Designing a nanobody against a response regulatory domain

The starting design is a 124-residue nanobody modelled against a response regulatory domain-containing protein from Pseudomonadota. All structures and outcomes here are computed, and no measurement of binding backs them.

Target sequence: MVNETTRSDDDRPVILLVEDEALTIMDLGDVLEDGGYETVQCASAERALGILQTRTDIRGLITDVELSGKVNGFDLANAVSEARPTLPIVIVSGRAAPDPERIPAGARFISRPCTGEDILQQIQSLIPC

Starting nanobody: QVQLQESGGGLVQTGGSLRLSCKASGRTSAIDLMAWSRQAPGKQREFVASIWPDDGVSYYSGSVKGRFTVSRDNAKETVYLQMNDLKPEDSAVYYCAAVIILVGPGRLGPELYWGRGTQVTVSS

Computed backbone of the complex, before any changes:
Amino acid sequence: MVNETTRSDDDRPVILLVEDEALTIMDLGDVLEDGGYETVQCASAERALGILQTRTDIRGLITDVELSGKVNGFDLANAVSEARPTLPIVIVSGRAAPDPERIPAGARFISRPCTGEDILQQIQSLIPC
Amino acid sequence: QVQLQESGGGLVQTGGSLRLSCKASGRTSAIDLMAWSRQAPGKQREFVASIWPDDGVSYYSGSVKGRFTVSRDNAKETVYLQMNDLKPEDSAVYYCAAVIILVGPGRLGPELYWGRGTQVTVSS
């Protein structure tokens, strides 16, 4: 096979992961990276907003609902949806789905228990790579 | 409320180095994140690097990782961008940015402040 084209991992879509439990975020990051995505990881909604405000290359957001601090994943998802209406958002929670008003239009919601592969499938449908 | 002043730009040969500085003034204690972005003529502004002044956590774009280093001196309210192994494609106006993340009851609203920029030109 002749391959004049250099394949580069630098073209991988970048996904922001927000989860305050370190092993959980590392495991999810590994699954997404094996699936062809690059990840940026942080533990708080505040940090996620700063990252999104300064990085134009973020192509999607995955956030857990239960985050430490005063701002939860629903608050983050709604703020992001207002600022970037076309950015795909996946919200993950250990609770049953909340009132629909709490979920931004177009966002996907996944209840735990779920696997990293379940989350990857949602991202693949929103952001094909 | 926040004013940012970049300095340190200039003309340098391929393979050379420059150090940019960004001094913040005004409501500097409220700044959550400092960042560098750049814009070449005819292109969109792009992220270069950022740093969280409180713990030094830093992020880099793929195009500069390994060549550029962001750092801070909180006593001077200054962040730096050390640029090594410069290439012609690094030529751009470099902008400093500051982010203040407002957190209140039922809201989350970032404020973004930009400097005026400093030109970096890398010659062949």

Numbering runs sequentially along each chain, without antibody conventions. The nanobody sits mainly on the target helix spanning Ala45 to Thr54. From CDR1, Leu33 rests on the target's Gly50 and Ala35 on its Thr54, while framework Phe47 meets the target's Thr54 and Arg55. In CDR2, Asp54 and Asp55 form salt bridges with the target's Arg47, Trp52 lies against its Arg47 and Gly50, and Tyr59 covers its Val40 and Ile51.

From CDR3, Ile101 meets the target's Glu46, Val103 its Val71, and Pro110 and Leu112 its Gln53. Leu108 reaches into a hydrophobic patch formed by the target's Leu49, Val71 and Ala79.

Each trial changes the nanobody and is compared with the reference, the best design so far.

Trial 1. Changing leucine 33 to tyrosine in CDR1 is predicted to destabilize the complex. Leu33 rests on the target's Gly50, whereas the variant has no reliable placement. Glycine lets a partner approach the helix backbone closely, so there may be little room for a rigid ring.

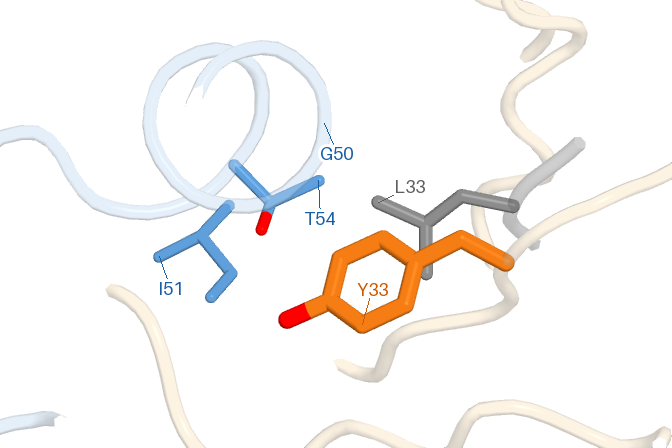
Leucine 33 to tyrosine near the target's Gly50, Ile51 and Thr54, with the old side chain gray, the new one orange and target residues blue. Each close-up shows one of several predicted models, with close polar atoms joined by dashes; a bond that most other predictions lack is treated as absent in the text.

Trial 2. Aspartate 55 to leucine, in CDR2, is predicted to destabilize the complex greatly. Asp55 pairs with the target's Arg47, and with leucine the model settles on no clear arrangement. Leucine offers neither charge nor hydrogen bonds, so losing the salt bridge is the likely cause.

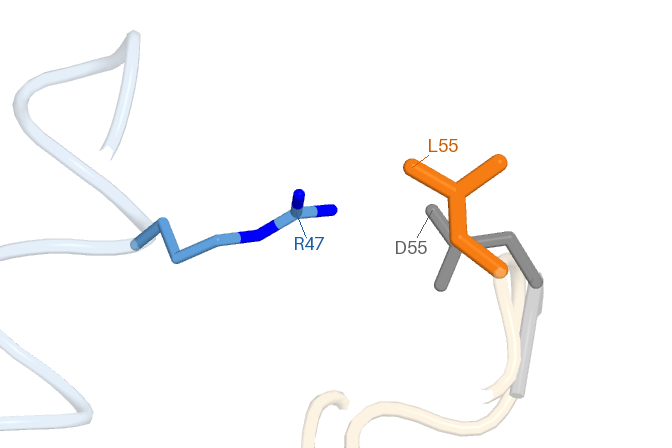
Aspartate 55 to leucine beside the target's Arg47.

Trial 3. Together, leucine 33 to phenylalanine and leucine 108 to methionine are predicted to destabilize the complex severely. The leucines cover the target's Gly50 and its hydrophobic patch, respectively, but the variant cannot be positioned with confidence. Both replacements are nonpolar, which suggests that shape matters, although either could be responsible.

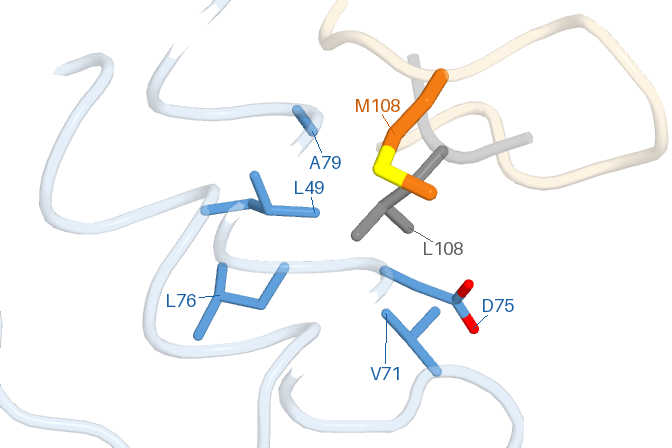
Leucine 108 to methionine among the target's Leu49, Val71, Leu76 and Ala79.

Trial 4. Glycine 106 to histidine and proline 110 to tyrosine, both in CDR3, are predicted to stabilize the complex greatly. Gly106 has no steady contact, and His106 only grazes the target's Asp75. Where proline meets just the target's Gln53, Tyr110 hydrogen-bonds to it and also covers Leu49 and Ala83. The binder's Leu108 gains the target's Ala45 and Glu46 but leaves Ala79, and the binder's Leu112 loosens from Gln53. The ring's broader coverage plausibly helps, but neither change is tested alone. Both enter the reference.

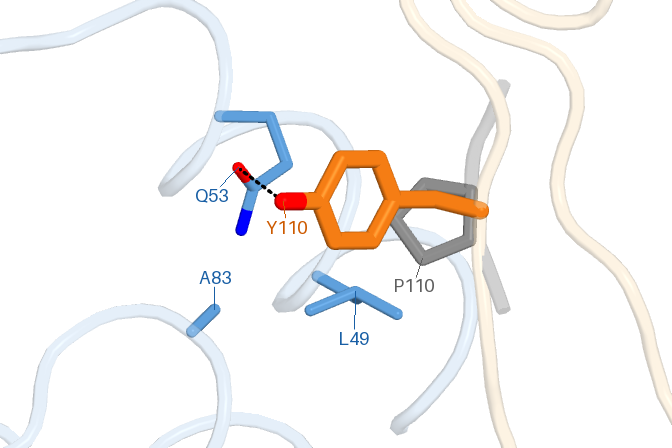
Proline 110 to tyrosine with the target's Leu49, Gln53 and Ala83.

Trial 5. Leucine 33 to phenylalanine with leucine 108 to alanine is predicted to destabilize the complex sharply. In the reference, Leu33 touches the target's Gly50 and Thr54, and Leu108 its Ala45, Glu46, Leu49, Val71 and Leu76. The variant's placement is uncertain. Crowding at one site, a cavity at the other, or both could explain this.

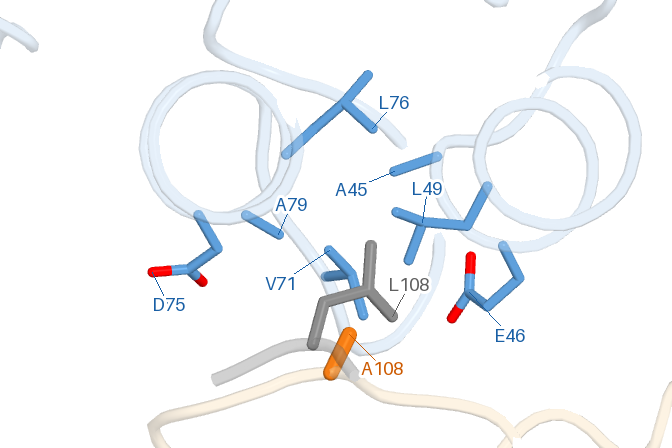
Leucine 108 to alanine near the target's Ala45, Glu46, Leu49, Val71 and Leu76.

Trial 6. Pairing alanine 35 to asparagine with tyrosine 110 to glutamine is predicted to destabilize the complex. Asn35 still meets the target's Thr54, and the binder's Val103 gains the target's Glu46. Gln110 keeps a hydrogen bond to the target's Gln53 but gives up Leu49 and Ala83. The lost nonpolar coverage may be the cost, though Asn35 could contribute.

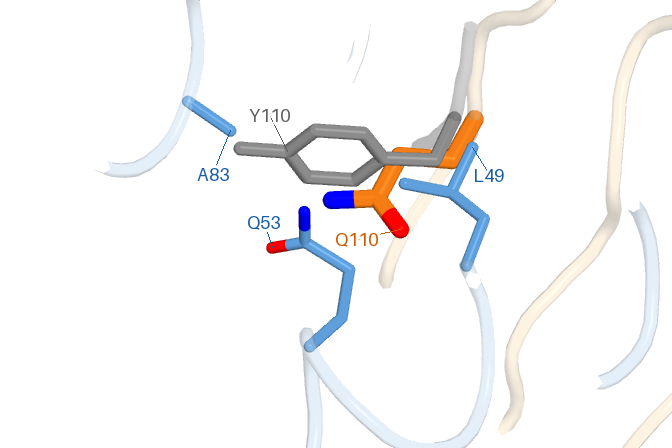
Tyrosine 110 to glutamine with the target's Leu49, Gln53 and Ala83.

Trial 7. With tyrosine 59 to arginine and leucine 112 to valine, the prediction is a destabilized complex. Arg59 trades the ring's contact with the target's Val40 and Ile51 for a hydrogen bond to the backbone of Gln41. The binder's Val112 and Val99 both close in on the target's Gln53. These gains apparently fail to repay uncovering two hydrophobic residues, but the changes cannot be separated.

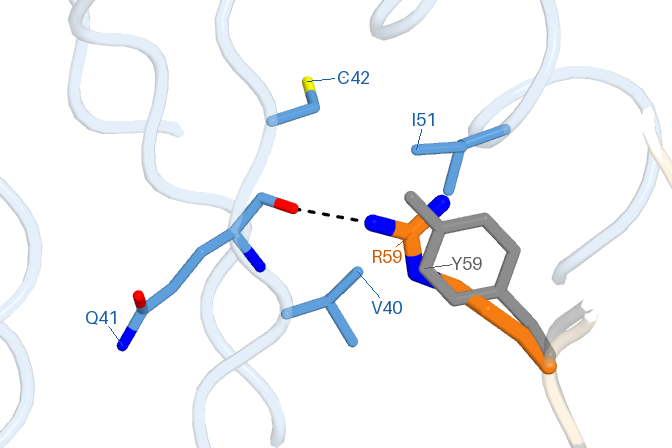
Tyrosine 59 to arginine beside the target's Val40, Gln41 and Ile51.

Trial 8. Alanine 35 to threonine plus leucine 108 to tryptophan is predicted to destabilize the complex greatly. Ala35 sits against the target's Thr54 and Leu108 fills the hydrophobic patch, whereas the variant yields no dependable model of the interface. Both replacements add bulk, and either might push the partners apart.

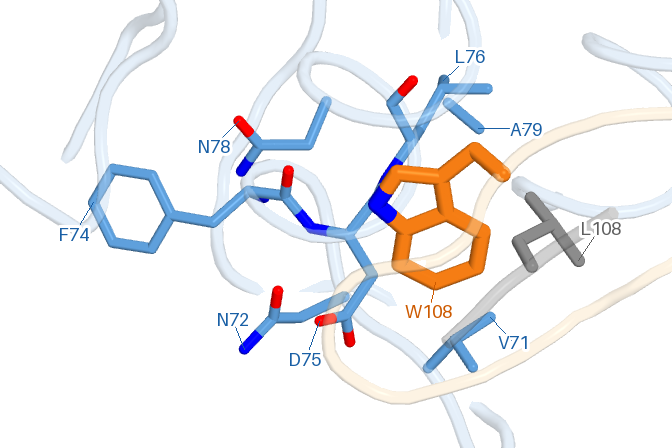
Leucine 108 to tryptophan, laid onto the earlier design's pose, near the target's Val71, Phe74, Asp75, Leu76 and Ala79.

Trial 9. A large destabilization is predicted for tryptophan 52 to glutamine with histidine 106 to asparagine. Gln52 stays against the target's Arg47 and adds a hydrogen bond to it, but loses Gly50. Asn106 brushes the target's Asp75, as histidine does, and also its Arg102. An aromatic face can lie favorably against arginine, so losing the ring at 52 is a plausible, unisolated cause.

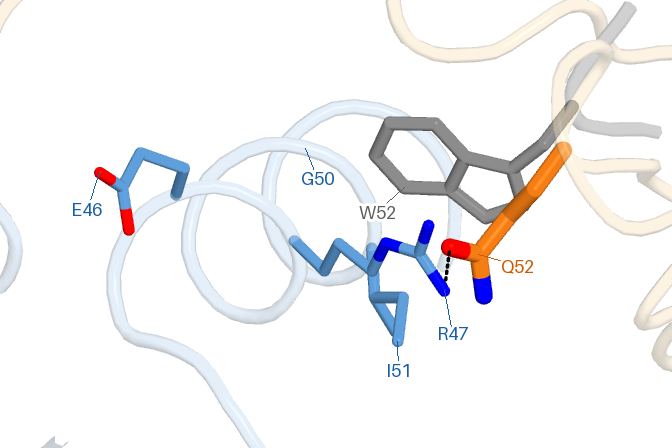
Tryptophan 52 to glutamine near the target's Glu46, Arg47, Gly50 and Ile51.

Trial 10. On its own, leucine 108 to valine is predicted to destabilize the complex. Valine keeps the target's Leu49 and Val71 but loses Ala45, Glu46 and Leu76, and the binder's Tyr110 slips off the target's Ala83. One carbon shorter, valine seems unable to fill the patch.

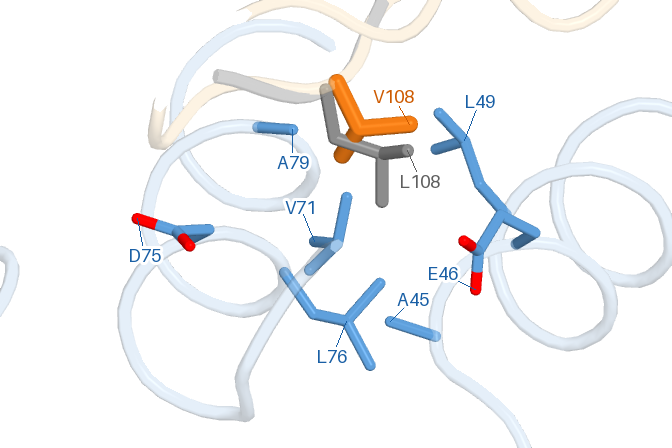
Leucine 108 to valine among the target's Ala45, Glu46, Leu49, Val71 and Leu76.

Trial 11. Alanine 35 to proline is predicted to destabilize the complex severely. Proline still touches the target's Thr54, while the binder's Val103 loses a contact with the target's Lys70. That hardly explains so large an effect. Proline lacks a backbone hydrogen-bond donor and may disturb the nanobody's own strand.

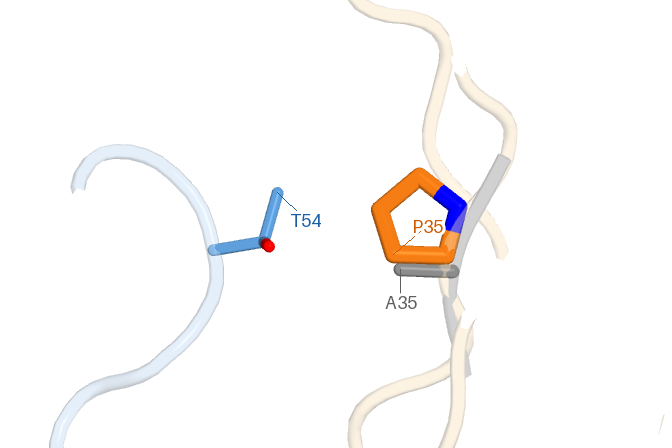
Alanine 35 to proline beside the target's Thr54.

Trial 12. Alanine 30 to serine, in CDR1, with tyrosine 110 to phenylalanine is predicted to stabilize the complex. Neither residue at 30 contacts the target steadily. Phe110 keeps the target's Leu49 and Gln53 but drops Ala83 and the hydrogen bond, and the binder's Val103 leaves the target's Lys70. The contacts do not explain the gain, though they suggest that tyrosine's hydroxyl is dispensable. The reference takes both changes.

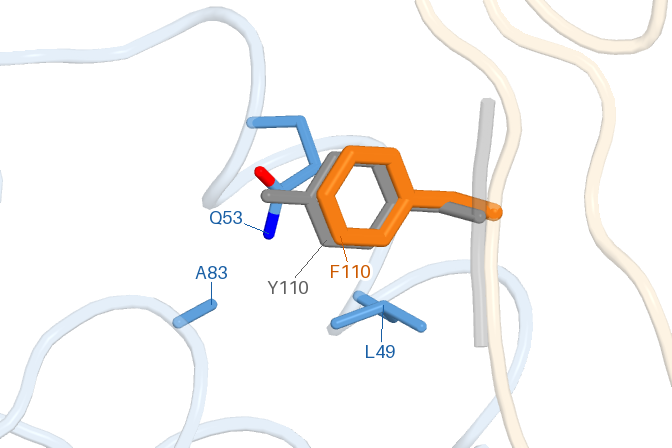
Tyrosine 110 to phenylalanine with the target's Leu49, Gln53 and Ala83.

Trial 13. Valine 99 to leucine, in CDR3, is predicted to destabilize the complex. Valine only skims the target's Gly50, Gln53 and Thr54, whereas leucine presses on Gly50 and Gln53, and the binder's Val103 regains the target's Lys70. Added contact is not always useful: the longer side chain may crowd the helix.

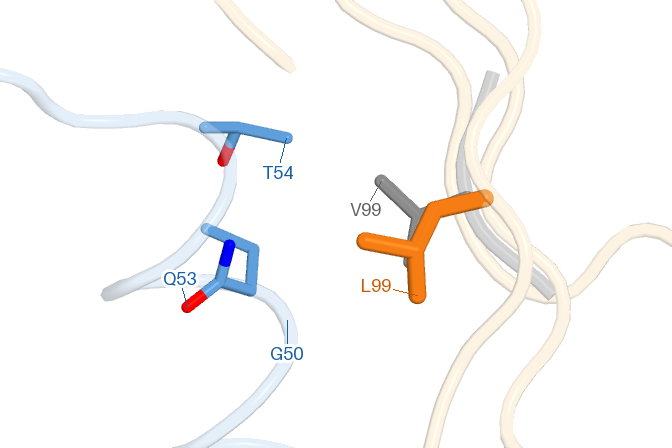
Valine 99 to leucine near the target's Gly50, Gln53 and Thr54.

Trial 14. Combined, tyrosine 59 to threonine and glycine 109 to methionine are predicted to destabilize the complex. Thr59 abandons the target's Val40 and Ile51 and merely grazes Arg55, while the binder's Trp52 loses the target's Gly50. Met109, like glycine, scarcely meets the target's Leu49. The missing ring again looks costly, though methionine could also restrict the loop.

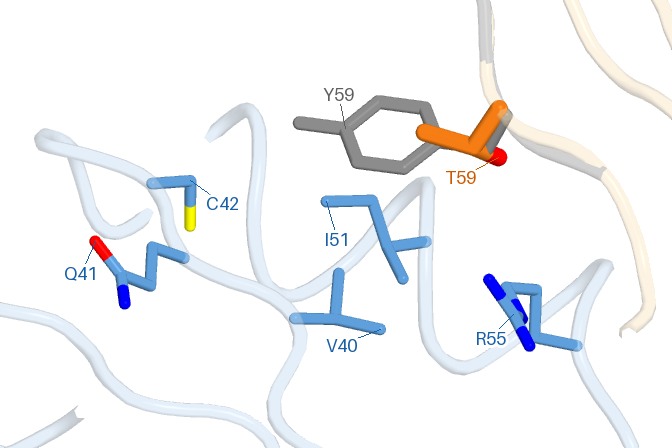
Tyrosine 59 to threonine near the target's Val40, Ile51 and Arg55.

Trial 15. Leucine 108 to alanine, this time alone, is predicted to destabilize the complex greatly. Leucine spans the target's patch from Ala45 to Leu76, and without it no convincing placement emerges. Alanine fares worse against its reference than valine does, consistent with a site that needs filling.

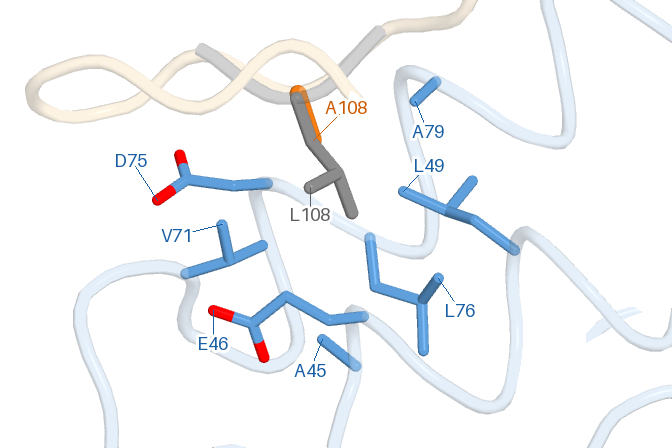
Leucine 108 to alanine among the target's Ala45, Glu46, Leu49, Val71 and Leu76.

Trial 16. For tyrosine 59 to leucine with isoleucine 101 to tryptophan, the prediction is strong destabilization. Tyr59 covers the target's Val40 and Ile51, and Ile101 its Glu46 and Leu49, but the variant's position is unresolved. Leucine may cover too little, or tryptophan may be too bulky beside the helix.

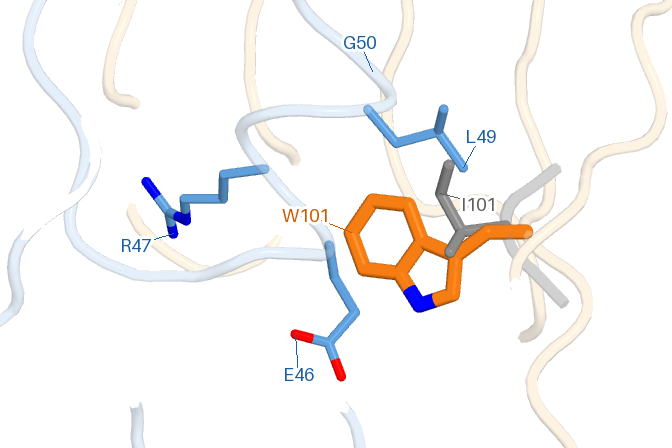
Isoleucine 101 to tryptophan near the target's Glu46, Arg47, Leu49 and Gly50.

Trial 17. Tryptophan 52 to phenylalanine is predicted to stabilize the complex. The ring stays on the target's Arg47 and exchanges Gly50 for Ile51, while the binder's Val103 picks up the target's Lys70. The smaller ring probably fits better, keeping an aromatic face on arginine while reaching a hydrophobic neighbor. This variant becomes the reference.

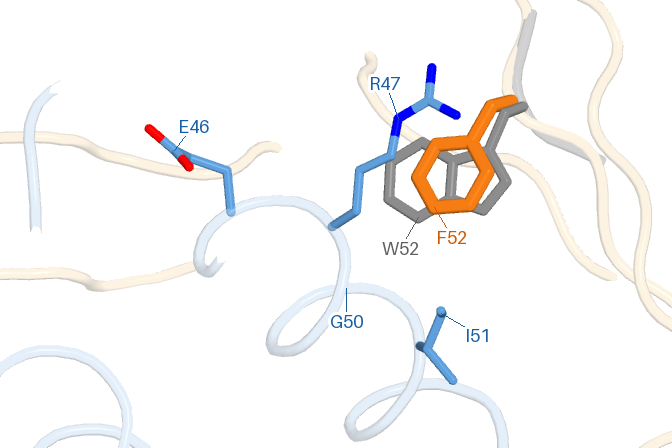
Tryptophan 52 to phenylalanine near the target's Glu46, Arg47, Gly50 and Ile51.

Trial 18. Glycine 104 to threonine, in CDR3, is predicted to leave the complex's stability essentially unchanged. Both residues only brush the target's Val71, so the position appears peripheral. The reference keeps glycine.

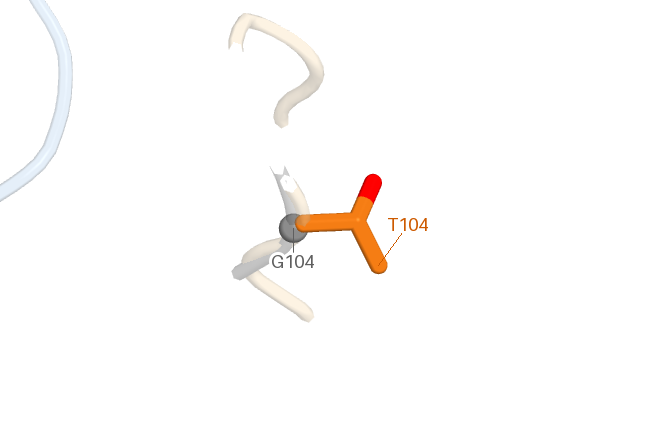
A close-up of glycine 104 to threonine, with no target residue near enough to be drawn.

The best design comes from trial 17 and is predicted, with a confidently modelled interface, to form a far more stable complex than the start. It carries alanine 30 to serine, tryptophan 52 to phenylalanine, glycine 106 to histidine and proline 110 to phenylalanine.

Final nanobody: QVQLQESGGGLVQTGGSLRLSCKASGRTSSIDLMAWSRQAPGKQREFVASIFPDDGVSYYSGSVKGRFTVSRDNAKETVYLQMNDLKPEDSAVYYCAAVIILVGPHRLGFELYWGRGTQVTVSS

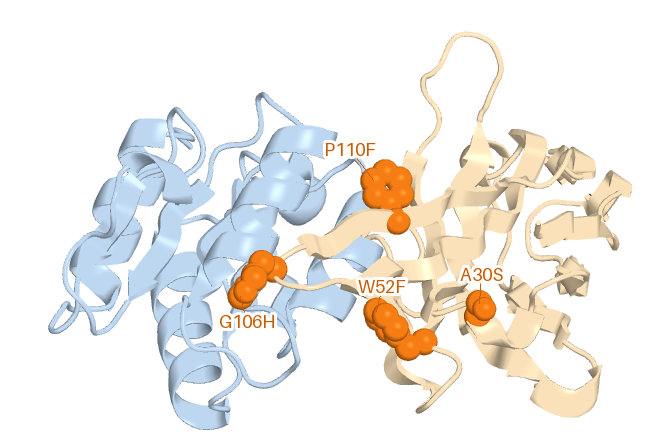
The whole final complex, with the target pale blue, the binder pale orange and side chains that differ from the start as orange spheres.

The predictions favor a binder with close-fitting nonpolar side chains and one well-placed charge. Leu108 fills the patch around the target's Leu49, Val71 and Leu76, and Asp55 pairs with the target's Arg47. Aromatic rings suit three sites: Phe52 on the target's Arg47 and Ile51, Phe110 on its Leu49, Gln53 and Ala83, and Tyr59 on its Val40 and Ile51. The evidence for positions 59 and 110 comes only from paired changes.

Facing the target's Gly50 and Thr54, the predictions favor keeping the binder's Leu33, Ala35 and Val99. They argue against tyrosine at 33, proline at 35, leucine at 99, shortening Leu108 or removing the charge at 55. Less directly, they also discourage giving up an aromatic ring's coverage for a polar side chain, even one that makes a hydrogen bond.